Side-chain edits in a nanobody modelled against a Bacillales lipoprotein

Target sequence: MFTGCSVDEVIRVGTPFGDNGTEGVKFHNEMKDSESIEALRKVIDKVKEIEKPEDLDKEPKIFFSLDIPKEGIAEIRLYVWYQDDGSSILYNDGSDSYFTLTKKQTKELKSILE

Starting nanobody (VHH) sequence: QVQLAESGGGLVQPGGSLRLSCSASGGDGIPLAMGWYRQAPGKQRELVASIKNGSPVKTNYADSVKGRFTISRDNVEKRVYLEMNNLKPEDTAVYYCNAEVKVYNYWGQGTQVTVSS

Folding the sequences together gives this model.
């Protein structure tokens, strides 16, 4: 993590599509402001790792990433399902790892991404 | 903050072998996954091999390297290795170590592999 470096970071938000949401993402929002990026990091630092949930919908609701375009990499890449109780499940397809956010934390995430 | 250090790159003739090593330091706990990506001039960075913890350990390889490359890891030392055999000119690239700790992806600075006669 490049704390204090002059690195252009971009939040990208989109809707997964095709083959249960795995074929691609149709992006519809970008944020480059430091306030949004800092807020995103603070919320995402709160995730708790969980075992693969049994009954996820096949298609995630959204995808988001925190990218460094000049280097062609993503620091964060997560698929999100919103649960009926207001919590969320987040999935990192690189490591095939699942995480959760509470209802309060999910509301914070939505306010950043929407 | 996780820091990654690659080693083992170099110049080798076609048919030769190299072993790449990467160590992870800092951060909390053992990375969920580690792997190797490569980027040739004018091309996009592509996955070469990945390995993640599990019972059993799960590995993944690009089709172009299956049967020639082997990935392994040492969770105690937080290291990942890529044994590359029967190297071809098409394998020439900068090889980057990758580690995923929680939701974050970390990248090394890369090590050059050149396969040329």

The site combines a helical region of the target (R41, I44, D45), strand residues (I73 to L78, N92, D96, S97, F99) and loop residues (V47, E49, G94, S95). The binder meets it mainly through CDR3, with further contacts from CDR1, CDR2 and the framework. Numbering is sequential along each chain rather than by an antibody scheme.

All structures and effects here are computed, by comparing predicted interfaces, and none is measured. Each step edits the parent, meaning the best binder design so far.

Step 1. E100Y with N105Y, both in CDR3, brings no predicted change in affinity. Y100 rests against target N92 and S95 but lacks the glutamate's hydrogen bonds to them. Y105 keeps the backbone hydrogen bond with target E75, packs against target R77 and hydrogen-bonds to N92, while binder V103 gains contact with target V47. Gains and losses may cancel, and the parent is kept.

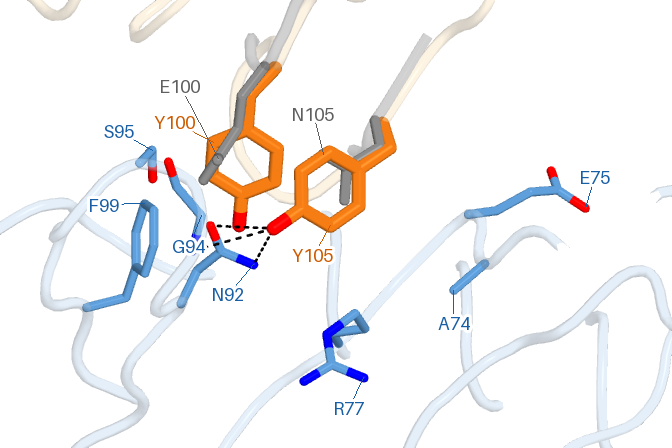
E100Y and N105Y near target E75, R77, N92 and S95, with old side chains in gray, new ones in orange and target residues in blue. The close-ups each come from a single predicted structure, whose polar contacts are dashed; some don't hold up in repeat predictions, and the text doesn't count them.

Step 2. The V103F/Y104F variant is predicted to bind far worse than the parent. In the parent's CDR3, V103 sits among target I44, L78 and F99, and Y104 lies on target I76 and hydrogen-bonds to target D45. The variant has no reliable pose, so its contacts cannot be read. One edit adds bulk in a hydrophobic pocket and the other removes a hydroxyl, and either could be responsible. Both are discarded.

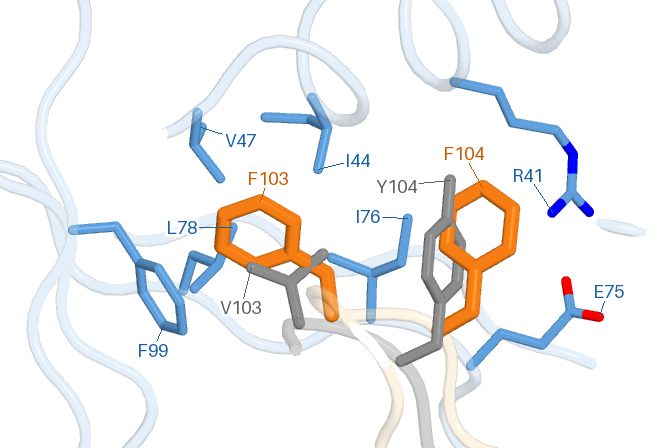
V103F and Y104F with target I44, I76, L78 and F99.

Step 3. For G54R with E100N, the computed result is tighter binding. In CDR2, G54 makes no steady contact, whereas R54 forms a salt bridge with target E49. N100 gives up the glutamate's hydrogen bonds and simply packs against target S95. Adding a positive charge and removing a negative one may both suit this largely acidic site, but their effects are not separated. This variant becomes the parent.

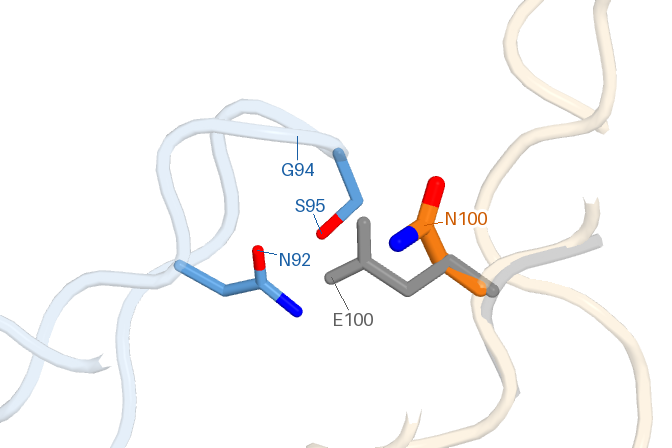
E100N beside target N92, G94 and S95.

Step 4. Built from the new parent, N105D is modelled as neither a stronger nor a weaker binder. D105 retains the backbone bond with target E75 and adds a salt bridge with target R77 and a hydrogen bond to target N92. In the binder framework, Y37 gains a hydrogen bond to R77, and W107 gains one to the backbone of target A74. The cost of desolvating a carboxylate may offset these additions. N105 stays.

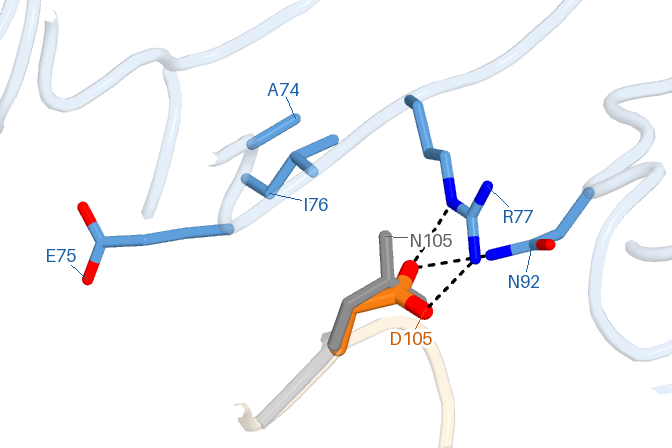
N105D with target A74, E75, R77 and N92.

Step 5. Per the model, N105Q raises affinity by a large margin. Q105 keeps the backbone bond with target E75, though it loses the asparagine's packing there. Binder N100 now hydrogen-bonds to target N92, and binder W107 to the backbone of target A74. The longer neutral amide may let CDR3 settle better along the strand. However, the W107 bond also appears with N105D, so the contacts only partly explain the gain. Q105 is carried forward.

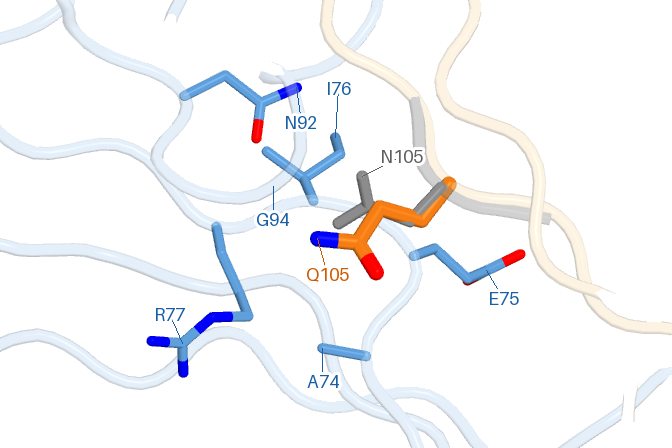
N105Q with target A74, E75, R77 and N92.

Step 6. K102M, in CDR3, leaves predicted affinity level with the parent. K102 hydrogen-bonds to the backbone of target D45 and touches target V47. M102 instead packs against target F99 and bonds through its own backbone to target N92. This looks like an even exchange of a polar contact for a hydrophobic one, and the edit is not kept.

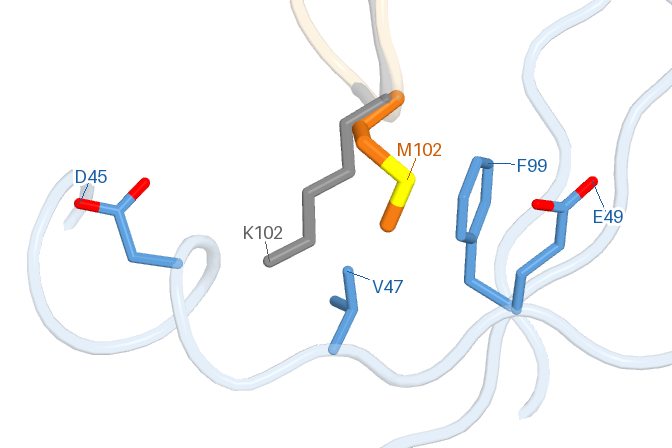
K102M among target D45, V47, E49 and F99.

Step 7. The K58T/N100E variant is judged a worse binder in the prediction. K58, in CDR2, only grazes target D96, and T58 has no steady contact. E100 keeps a bond to target N92 and restores those to target S95, but binder R54 loses its salt bridge, which in this parent is with D96. Shifting the binder's charge toward negative near D96 may outweigh the extra hydrogen bonds, although neither edit is isolated. The parent stands.

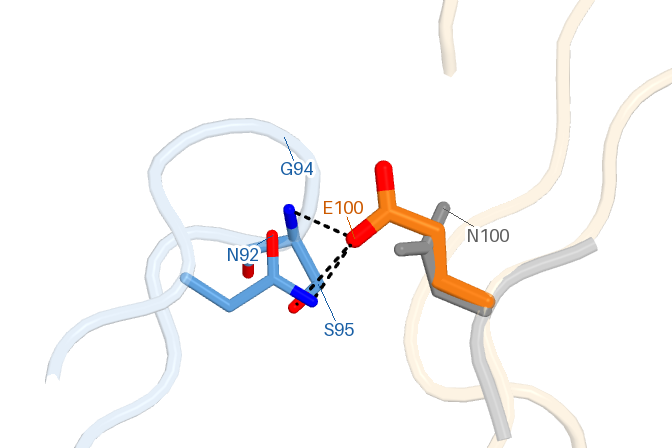
N100E beside target N92, G94 and S95.

Step 8. Computed binding is tighter for L32N with K52I. In CDR1, L32 packs against target S95 in the parent, whereas N32 hydrogen-bonds to target E49 and S97, plausibly a better match for this polar patch. In CDR2, K52 touches S95 and target D96, and I52 keeps only S95. Binder framework residue R45 gains contact with target I73, while binder K102 loses its bond to the backbone of target D45. The benefit belongs to the pair, and both edits are carried forward.

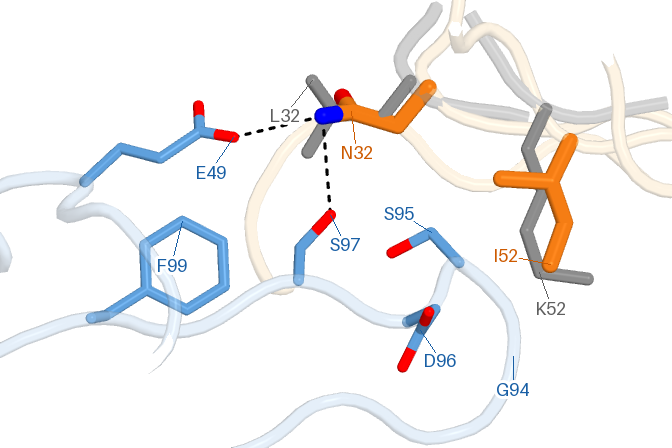
L32N and K52I with target E49, S95, D96 and S97.

Step 9. The R54Q/K102M variant is predicted to be a stronger binder than its parent. Q54 gives up the salt bridge with target D96 and only brushes it, while binder I52 gains packing there. M102 keeps the lysine's contact with target F99 and backbone bond to target N92, and adds packing against target E49. K102M alone is neutral in step 6, so the gain may come from Q54, the combination or the changed parent. Extra positive charge is evidently not always favored. This variant becomes the parent.

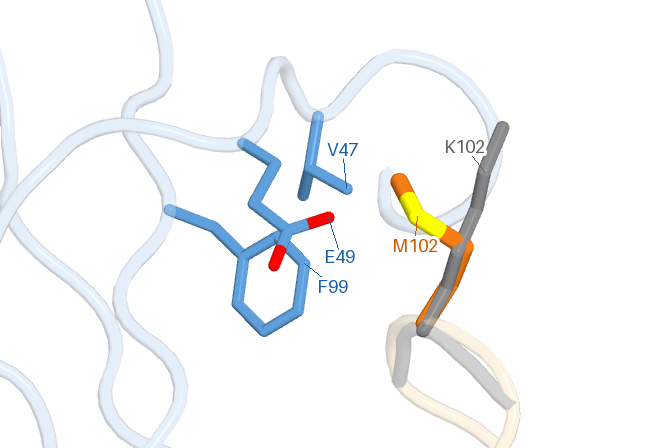
K102M with target V47, E49 and F99.

Step 10. According to the model, A33I with N100R lowers affinity sharply. In the parent, CDR1 residue A33 and CDR3 residue N100 both lie against target S95, and N100 also touches target G94 and bonds to target N92. The variant cannot be placed with confidence. Two larger side chains may overcrowd this loop, though either might be enough. Neither is retained.

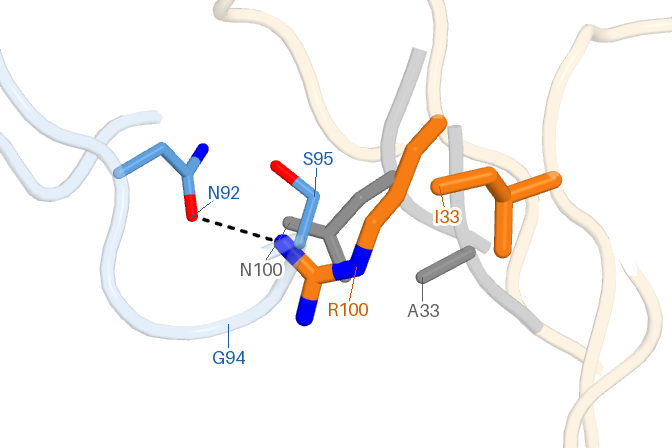
A33I and N100R near target N92, G94 and S95.

Step 11. V103F alone gives a large decline in predicted affinity. F103 keeps the valine's contacts with target I44, V47, L78 and F99 and also reaches target I76. Elsewhere, binder N32 loses both hydrogen bonds and binder I52 loses contact with target D96. The ring is probably too large for the pocket and displaces the other loops, which could also account for step 2. V103 stays.

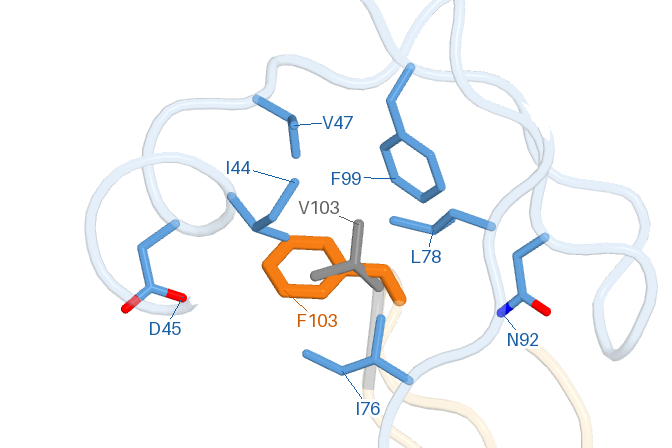
V103F among target I44, V47, I76, L78 and F99.

Step 12. The Y104H variant is judged equivalent to the parent in modelled binding. H104 reproduces the tyrosine's hydrogen bond to target D45 and its packing on target I76, although binder I52 loses contact with target D96. Either ring can donate a hydrogen bond, which may explain the tolerance. Y104 is retained.

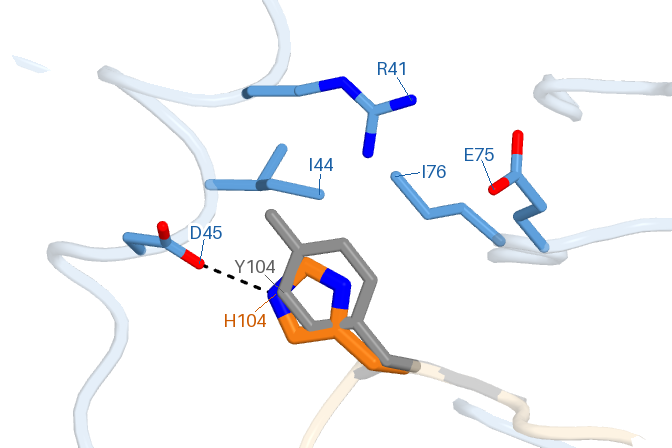
Y104H with target R41, D45 and I76.

Step 13. For I52L with N100T, the calculation gives weaker binding. L52 keeps contact with target S95 but not target D96. T100 also touches only S95, losing the asparagine's contact with target G94 and hydrogen bond to target N92. Binder M102 loses its backbone bond to N92 as well. The shorter, branched threonine may be unable to sustain this network. The parent is unchanged.

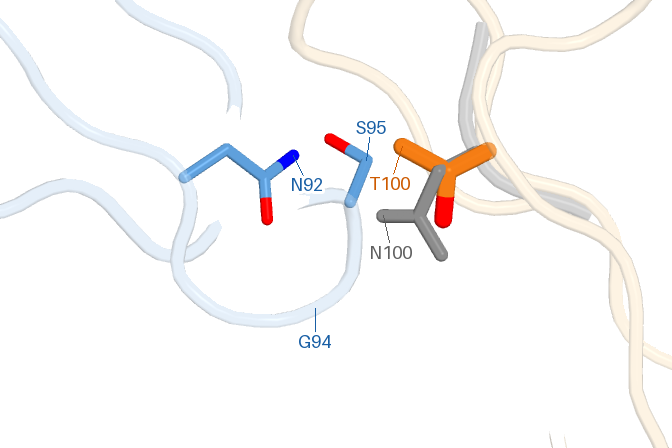
N100T beside target N92, G94 and S95.

Step 14. Made on its own, I52L yields a binder predicted to be neither stronger nor weaker. L52 again touches target S95 without target D96, and binder R45 loses contact with target I73. These contacts therefore seem dispensable, which points to N100T as the likely cause of the decline in step 13. I52 stays.

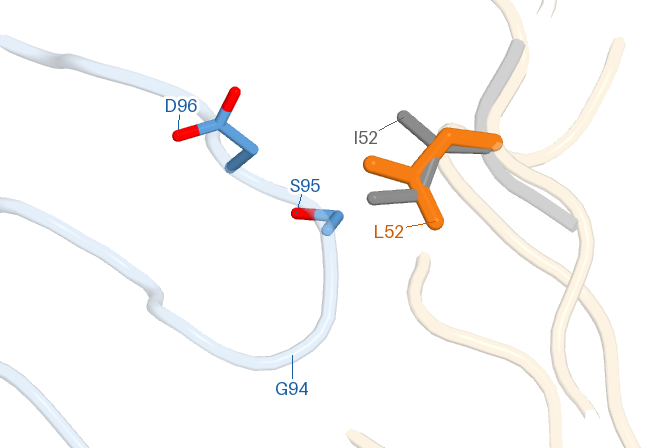
I52L with target G94, S95 and D96.

Step 15. Per the model, A33T with V103L greatly reduces affinity. No dependable pose emerges to compare with the parent, where A33 rests on target S95 and V103 fills the pocket of target I44, V47, L78 and F99. Both edits enlarge residues at apparently snug positions, in keeping with steps 10 and 11, but neither can be singled out. Both are dropped.

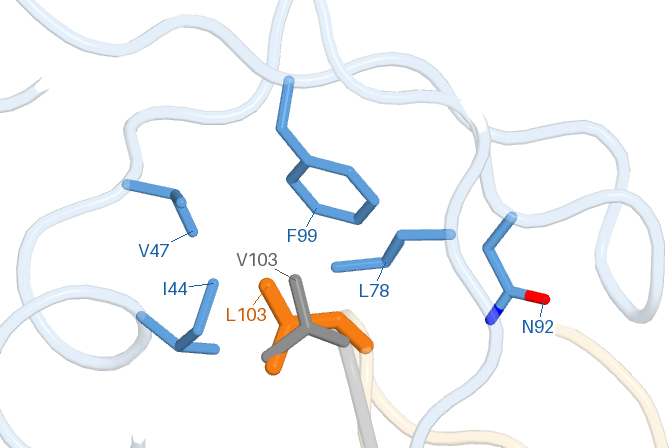
V103L among target I44, V47, L78 and F99.

Step 16. Predicted affinity falls far below the parent's with Y104D. The hydrogen bond to target D45 and the packing on target I76 disappear, the pose shifts, and D104 makes only marginal contact with target E75. Unlike tyrosine or histidine, aspartate offers no ring or side-chain donor, and its charge is likely repelled by D45 and E75. The edit is not kept.

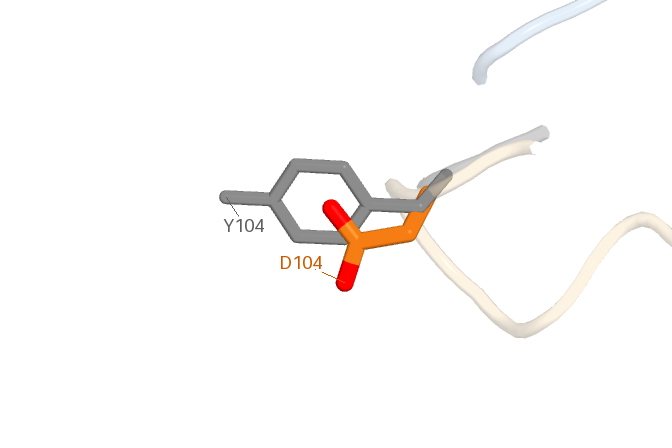
Y104D, with the parent laid onto the variant's pose and no target residue drawn.

The best design overall comes from step 9 and differs from the start by L32N, K52I, G54Q, E100N, K102M and N105Q. It is predicted to bind far better than the starting nanobody, with a confidently modelled interface.

Final sequence: QVQLAESGGGLVQPGGSLRLSCSASGGDGIPNAMGWYRQAPGKQRELVASIINQSPVKTNYADSVKGRFTISRDNVEKRVYLEMNNLKPEDTAVYYCNANVMVYQYWGQGTQVTVSS

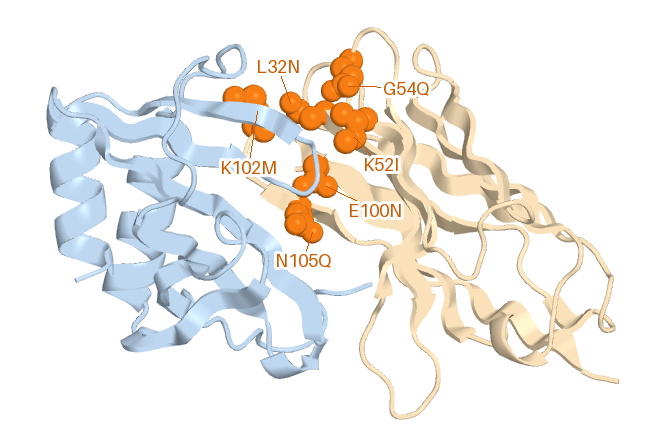
The final complex, with the target in pale blue, the binder in pale orange and side chains that differ from the start as orange spheres.

For this target, the predictions favor an interface carried by CDR3. Binder position 103 suits a small, branched hydrophobic residue, valine, in the pocket of target I44, V47, L78 and F99. Position 104 suits a hydrogen-bond-donating ring, tyrosine or histidine, between target D45 and I76. Glutamine is the best residue tried at 105, where the backbone pairs with target E75, and asparagine is favored at 100, facing target N92. The best design also has N32 bonding to target E49 and S97, a small A33 against target S95, and M102 on target F99, though their individual contributions are uncertain. Binder position 52 accepts isoleucine or leucine.

The predictions disfavor phenylalanine at binder position 103, aspartate at 104 and probably threonine at 100. Every paired edit that enlarges A33 also fares badly. Added salt bridges and hydrogen bonds do not by themselves ensure better predicted binding, and preserving the fit of all three loops appears to matter more.